Nanobody variants against an archaeal lamin tail domain

A leucine in one of the target's loops lay at the center of this site, where side chains from all three CDRs of the starting nanobody met. The target was a lamin tail domain-containing protein from a Candidatus Bathyarchaeota archaeon, possibly a single domain of it.

Target sequence: MTMNSYRINNPTNVTLNLMNPGSVAVALIAYHVKDSSGDQYANGNWSGPSIAPGAAISINIVIDGTAFTFHAGMYYTVEIVTLHRYFTFTIP

Starting nanobody: QVQLQESGGGLVMTGGSLRLSCAVSGRSISNFAMAWFRQAPGKEREFVSGMVWNSGTTYSADSVKDRFTISRDKTKNTVYLQMNSLKPEDTAVYYCAALGLDRDSSGNKYEPTRYWGQGTQVTVSS

The predicted pose of the binder on its target:
Amino acid sequence: MTMNSYRINNPTNVTLNLMNPGSVAVALIAYHVKDSSGDQYANGNWSGPSIAPGAAISINIVIDGTAFTFHAGMYYTVEIVTLHRYFTFTIP
Amino acid sequence: QVQLQESGGGLVMTGGSLRLSCAVSGRSISNFAMAWFRQAPGKEREFVSGMVWNSGTTYSADSVKDRFTISRDKTKNTVYLQMNSLKPEDTAVYYCAALGLDRDSSGNKYEPTRYWGQGTQVTVSS
């Protein structure tokens, strides 16, 4: 699974554009976000979508803003847990 | 910690069936994905079938989707893989895995975590 692009919509919401280049559907079940200082937000009860083989989707990564917020020019790590493995993406 | 114990492997003739079990202990896995992987000699470990524990939604590799069925029993805290119409190319060590977010050793931060069982051998003879 690869990230084609992202957009910071506001301080608590980022859209990720993801693509599944593989041959098996990918079901997204949780996400975890860290800022450069190591502050974190976890959503383990997420009813995430599935991504069919060769398909692309947009998802929203939402945080509560308590530990950190999204700002342009700052670095974040997004970790997405799926049925197969977890995937790590950086913003920017 | 989550502990996974596979059972139900063995020797079976081509066209036969086996049911693998994976007993889960240690802590709750309600927000985890459970999956079966397999590894044949000289090959990489590959995804076979998986499910989201809470919803029961399942996904299977194309090579097995018409023959293998993953299921669970919440009261026994156990995941199953029903394997039908077995072929020699299904011969492998089968591993149970649990994937999710778990607390780190300090108990304060979450991180992506995968737990593995010890594996159970499945051998399909012609």

All structures and effects on binding were computed, not measured. Numbering is sequential along each chain and follows no antibody scheme.

That leucine, target Leu83, initially touched binder Ala33, Tyr59 and Leu99. Its neighbor His84 met binder Phe37, Phe47 and Leu99, while other CDR3 residues lay over the target strands carrying His32, Gln40, Glu79 and Tyr86. Each variant was made from the current lead, the best design up to that point.

Variant 1. Gly100→Phe in CDR3 was disfavored by the calculation. The glycine had only grazed target Val81, and the variant could not be placed reliably. A ring may not fit there, or the loop may need glycine's flexibility.

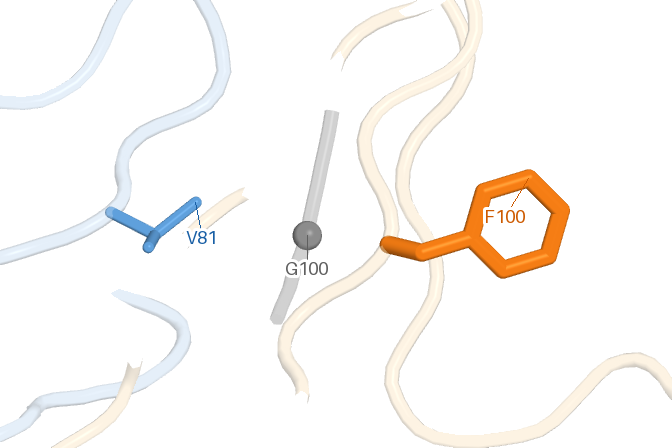
Gly100→Phe near target Val81, overlaid on the lead's pose, with the old side chain gray, the new one orange and target residues blue. These views use one predicted model apiece and draw its polar contacts as dashes; the text counts only contacts that most of the models share.

Variant 2. With Gly50→Tyr in CDR2 and Leu99→Arg, Leu101→Tyr and Arg114→Thr in CDR3, predicted affinity fell sharply. No dependable pose emerged. Binder Leu99 had covered target Leu83, His84 and Arg85, and binder Leu101 had met target Ala30, His32 and Val81. Added charge or bulk may have disrupted this packing, but no replacement can be singled out.

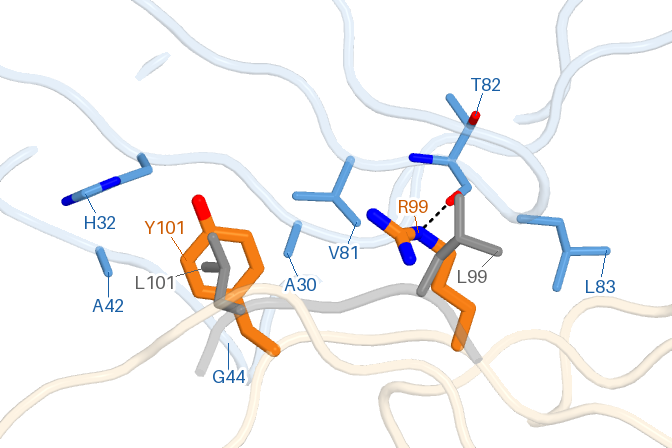
Leu101→Tyr and Leu99→Arg with target Ala30, His32, Val81 and Leu83.

Variant 3. Ala35→Leu in CDR1, combined with Leu101→Tyr, Lys109→Tyr and Arg114→Ser in CDR3, was strongly disfavored. In the lead, Lys109 rested on target Gln40 and Arg114 hydrogen-bonded to the backbone of target His84. The variant's binding geometry was uncertain, leaving the cause unresolved.

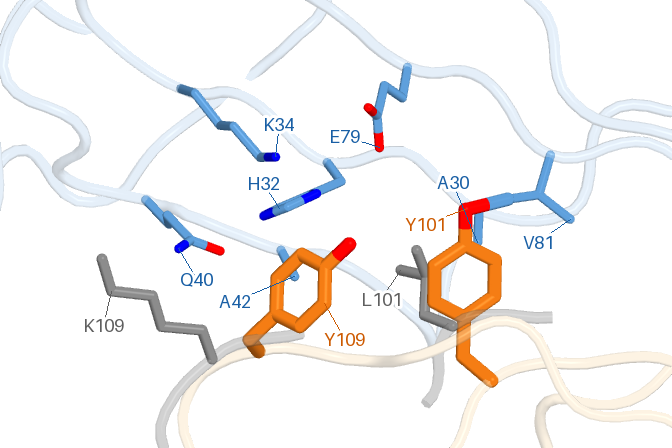
Leu101→Tyr and Lys109→Tyr with target Ala30, His32, Gln40 and Val81.

Variant 4. Thr57→Asn in CDR2 raised predicted affinity, and this variant became the current lead. Neither side chain kept a steady contact with the target, so the contacts do not explain the gain.

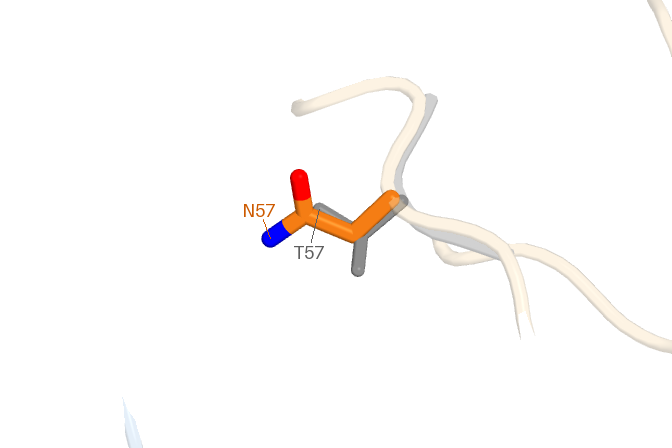
Thr57→Asn, with no target residue close enough to draw.

Variant 5. Tyr110→Trp in CDR3 left predicted affinity about level and was not kept. Tryptophan preserved the backbone hydrogen bond to target Gln40 and the packing against Ala42, but traded a backbone bond to target His32 for packing. Binder Asn108 gained a backbone bond to target Gln40, with no net benefit.

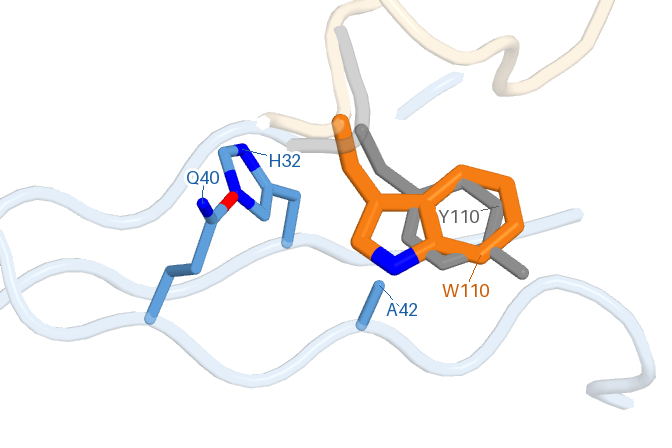
Tyr110→Trp with target His32, Gln40 and Ala42.

Variant 6. After Tyr59→Leu in CDR2, predicted affinity fell. Tyrosine had spanned target Ala27, Ser50 and Leu83, whereas leucine reached Ala25 and Leu83. Binder Asn31 also lost its hydrogen bond to target Asn45. A flat ring probably covers this patch of mostly small residues better than a branched chain does.

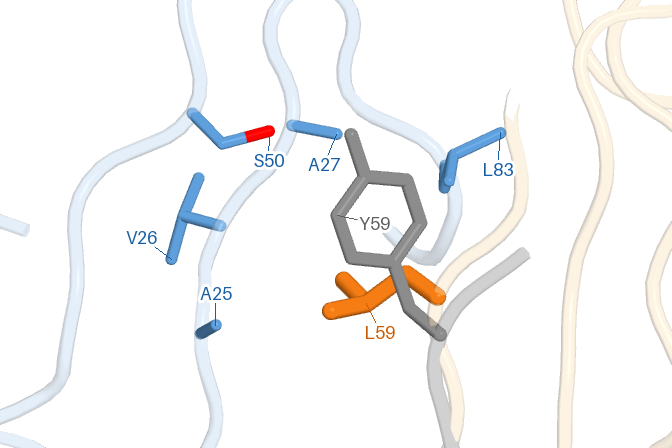
Tyr59→Leu with target Ala25, Ala27, Ser50 and Leu83.

Variant 7. Arg114→Ile in CDR3 was strongly favored by the calculation and was carried forward. Arginine had bonded to the backbone of target His84 and lain against target Arg85. Isoleucine instead packed against target Tyr86, and binder Lys109 gained a hydrogen bond to the backbone of target Gly38. Separating like charges and adding nonpolar contact plausibly outweighed the lost bond.

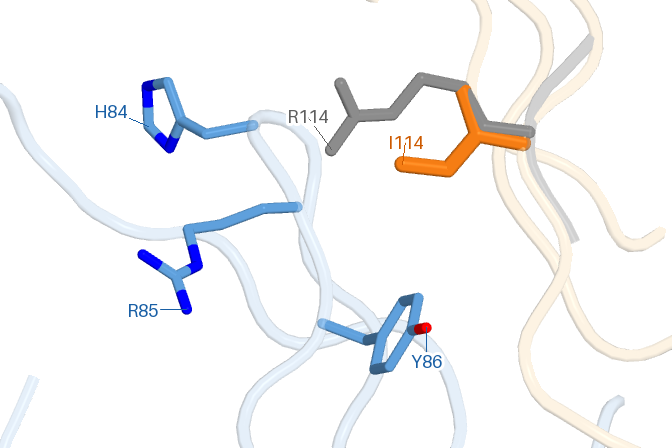
Arg114→Ile with target His84, Arg85 and Tyr86.

Variant 8. Met34→Val in CDR1 made little difference to the prediction, and the lead stood. Methionine had only brushed target Leu83 and valine made no lasting contact, so there was apparently little to lose.

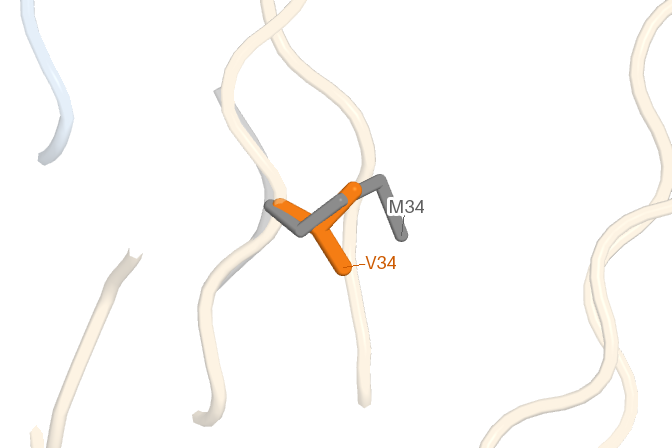
Met34→Val, with no target residue within drawing distance.

Variant 9. Ala35→Trp in CDR1, Met51→Leu in CDR2, and Tyr110→Ser and Ile114→Gln in CDR3 together lowered predicted affinity steeply. The complex could not be modelled with confidence. Crowding near target Leu83, or lost packing against target Ala42 and Tyr86, could have contributed.

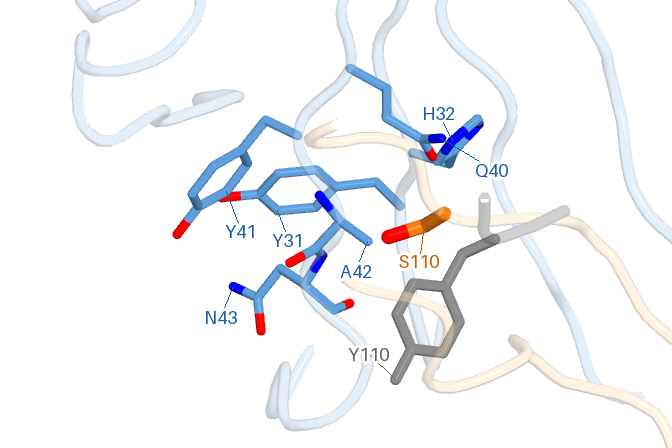
Tyr110→Ser, overlaid on the lead's pose, with target His32, Gln40 and Ala42.

Variant 10. Phe32→Trp in CDR1, Val52→Ile and Tyr59→Phe in CDR2, and Pro112→Ser in CDR3 were favored as a set, and all entered the current lead. Binder positions 32 and 52 still grazed and packed against target Ile29, respectively, and Phe59 held target Ala27, Ser50 and Leu83 but not Ala25. Ser112 added hydrogen bonds to target His32 and Glu79, while His32 lost its contacts with binder Leu101 and Tyr110. This variant alone could not apportion the credit.

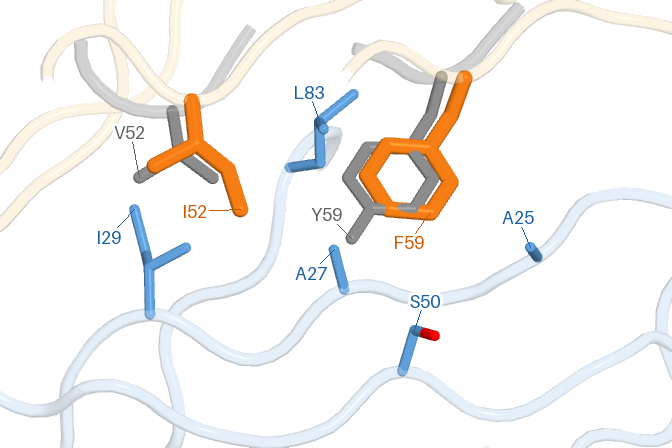
Tyr59→Phe and Val52→Ile with target Ala27, Ile29, Ser50 and Leu83.

Variant 11. The reversion Ser112→Pro lowered predicted affinity. Proline packed against target Glu79, Val81 and Tyr86, and binder Tyr110 regained its backbone bond to target His32, but serine's hydrogen bonds vanished. This isolated a benefit of serine, probably from its hydroxyl pairing with the polar His32 and Glu79.

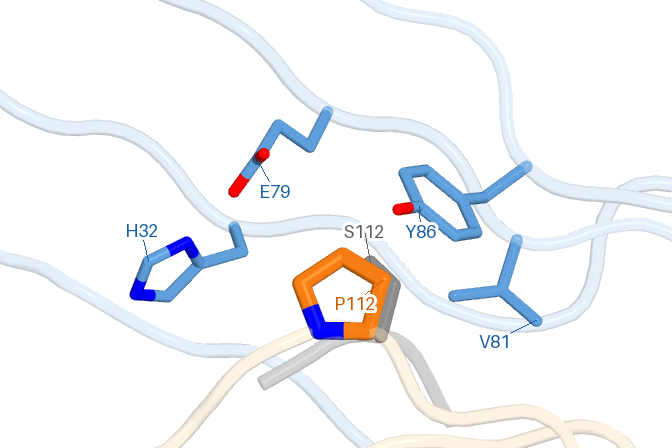
Ser112→Pro with target His32, Glu79, Val81 and Tyr86.

Variant 12. Gly50→Leu in CDR2 was heavily disfavored. Glycine had sat just within reach of target Leu83, and the variant had no trustworthy pose. The absence of a side chain may be what leaves room for the target loop.

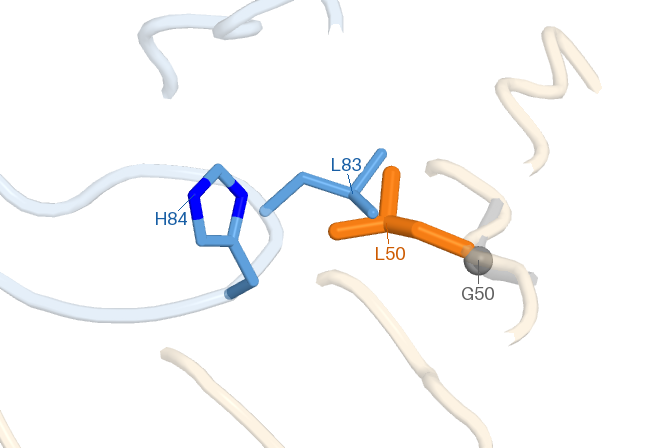
Gly50→Leu, overlaid on the lead's pose, with target Leu83 and His84.

Variant 13. Tyr110→Trp, now made on the newer lead, was essentially neutral in the calculation, and tyrosine stayed. Both residues made a backbone hydrogen bond to target Gln40 and leaned on target Ala42, suggesting that either ring suffices.

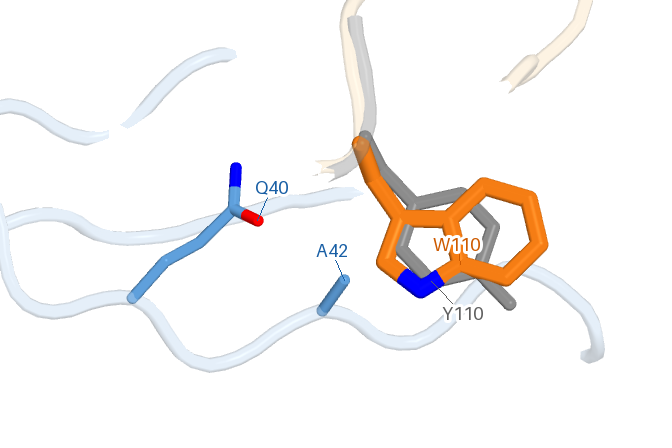
Tyr110→Trp with target Gln40 and Ala42.

Variant 14. With Ser112→Ile, predicted affinity fell sharply. Isoleucine touched target Glu79, Val81 and Tyr86 but lacked serine's hydrogen bonds. Elsewhere, binder Phe47 left target Leu83 and binder Lys109 lost its bond to target Gly38, although binder Asn31 and Leu101 gained contacts. Pressing a bulky nonpolar group against a carboxylate may explain why it fared worse than proline.

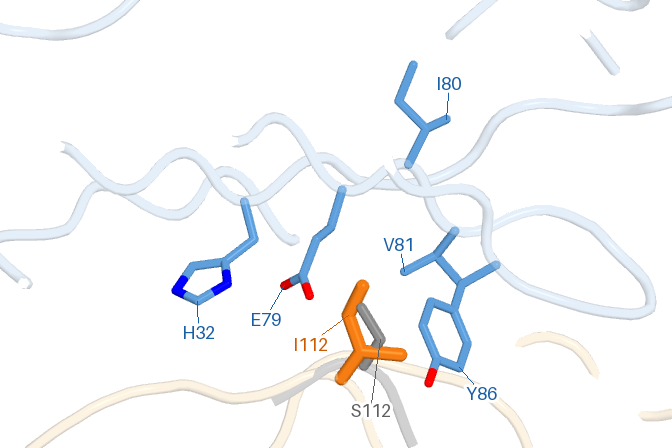
Ser112→Ile with target His32, Glu79, Val81 and Tyr86.

Variant 15. Phe59→Lys in CDR2, with Leu101→Tyr, Lys109→Pro and Ser112→Glu in CDR3, was strongly disfavored by the calculation. No convincing pose was found. The set removed the ring over target Ala27 and put an acid at the position facing target Glu79, but the individual effects were inseparable.

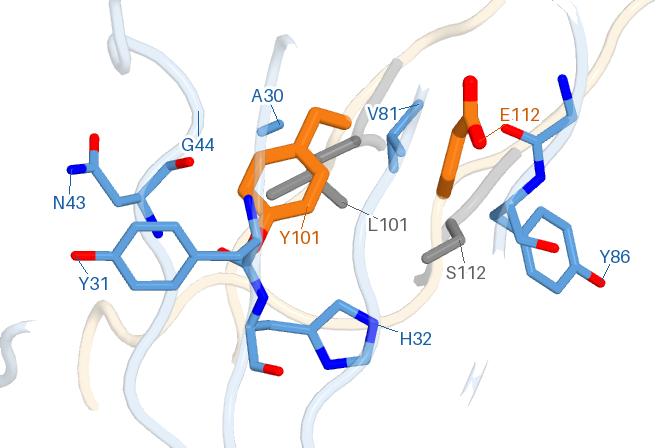
Leu101→Tyr and Ser112→Glu, overlaid on the lead's pose, with target Ala30, His32, Val81 and Tyr86.

Variant 16. Phe59→Tyr in CDR2, plus Leu99→Ile, Leu101→Phe and Ser112→Pro in CDR3, brought a large fall in predicted affinity. Tyr59 kept the same partners and Phe101 added target Tyr31 and His32, but Ile99 lost target His84 and Arg85. Serine's hydrogen bonds also disappeared, and binder Ile114 left target Tyr86. Proline alone had cost less, so the other replacements probably added to the loss.

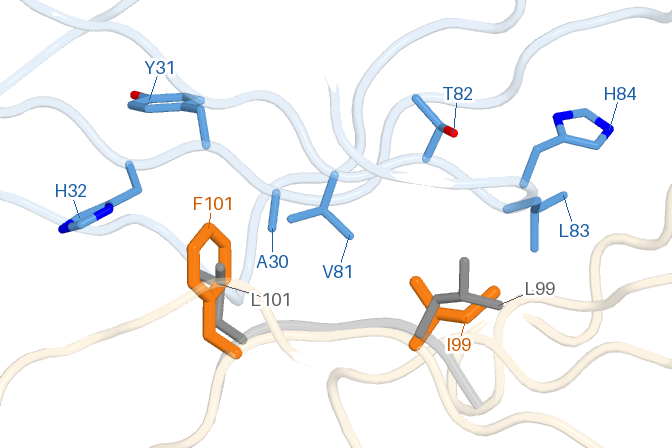
Leu101→Phe and Leu99→Ile with target Ala30, His32, Val81, Leu83 and His84.

Variant 17. Thr113→Val in CDR3 was strongly disfavored. Threonine had no persistent target contact and valine only skimmed target Tyr86, so the contacts do not account for the drop. The hydroxyl might help shape the loop between binder Ser112 and Ile114.

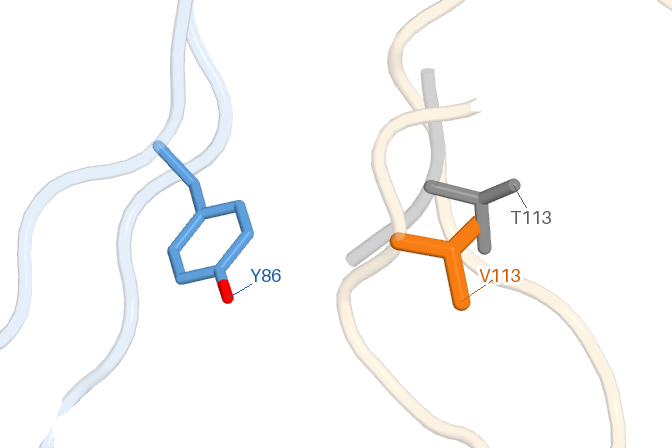
Thr113→Val with target Tyr86.

The best design overall was variant 10, carrying Phe32→Trp, Val52→Ile, Thr57→Asn, Tyr59→Phe, Pro112→Ser and Arg114→Ile. The calculation favored it greatly over the start, and its interface was predicted with confidence.

Final nanobody: QVQLQESGGGLVMTGGSLRLSCAVSGRSISNWAMAWFRQAPGKEREFVSGMIWNSGNTFSADSVKDRFTISRDKTKNTVYLQMNSLKPEDTAVYYCAALGLDRDSSGNKYESTIYWGQGTQVTVSS

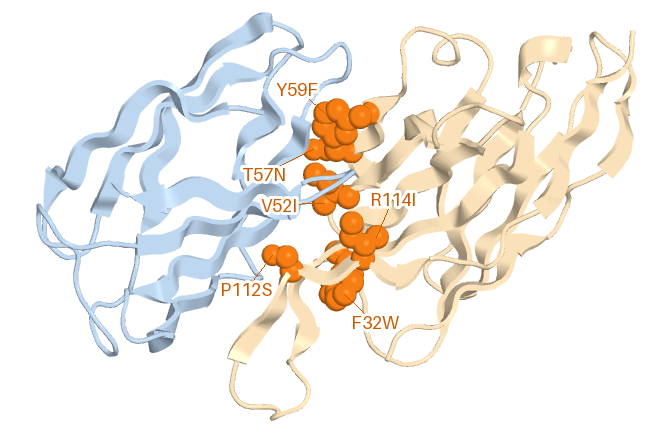
The final complex, with the target pale blue, the binder pale orange and side chains that differ from the start as orange spheres.

For this target, the predictions favored a nonpolar cradle around its Leu83 and His84, formed by binder Ala33, Phe37, Phe47 and Leu99 and an aromatic ring at 59. Aliphatic residues at binder 52 and 101 covered target Ile29, Ala30 and Val81. In CDR3, the clearest preferences were a small hydroxyl at 112, facing target His32 and Glu79, and isoleucine rather than arginine at 114, beside target Tyr86. Tyrosine or tryptophan served equally at 110, while Asn57 and Thr113 were preferred without evident target partners.

The predictions argued against bulk at binder Gly50 and Gly100, leucine at 59, nonpolar residues at 112 and valine at 113. Aromatic residues at 101 and larger residues at 35 appeared only in disfavored combinations, so the case against them is less certain.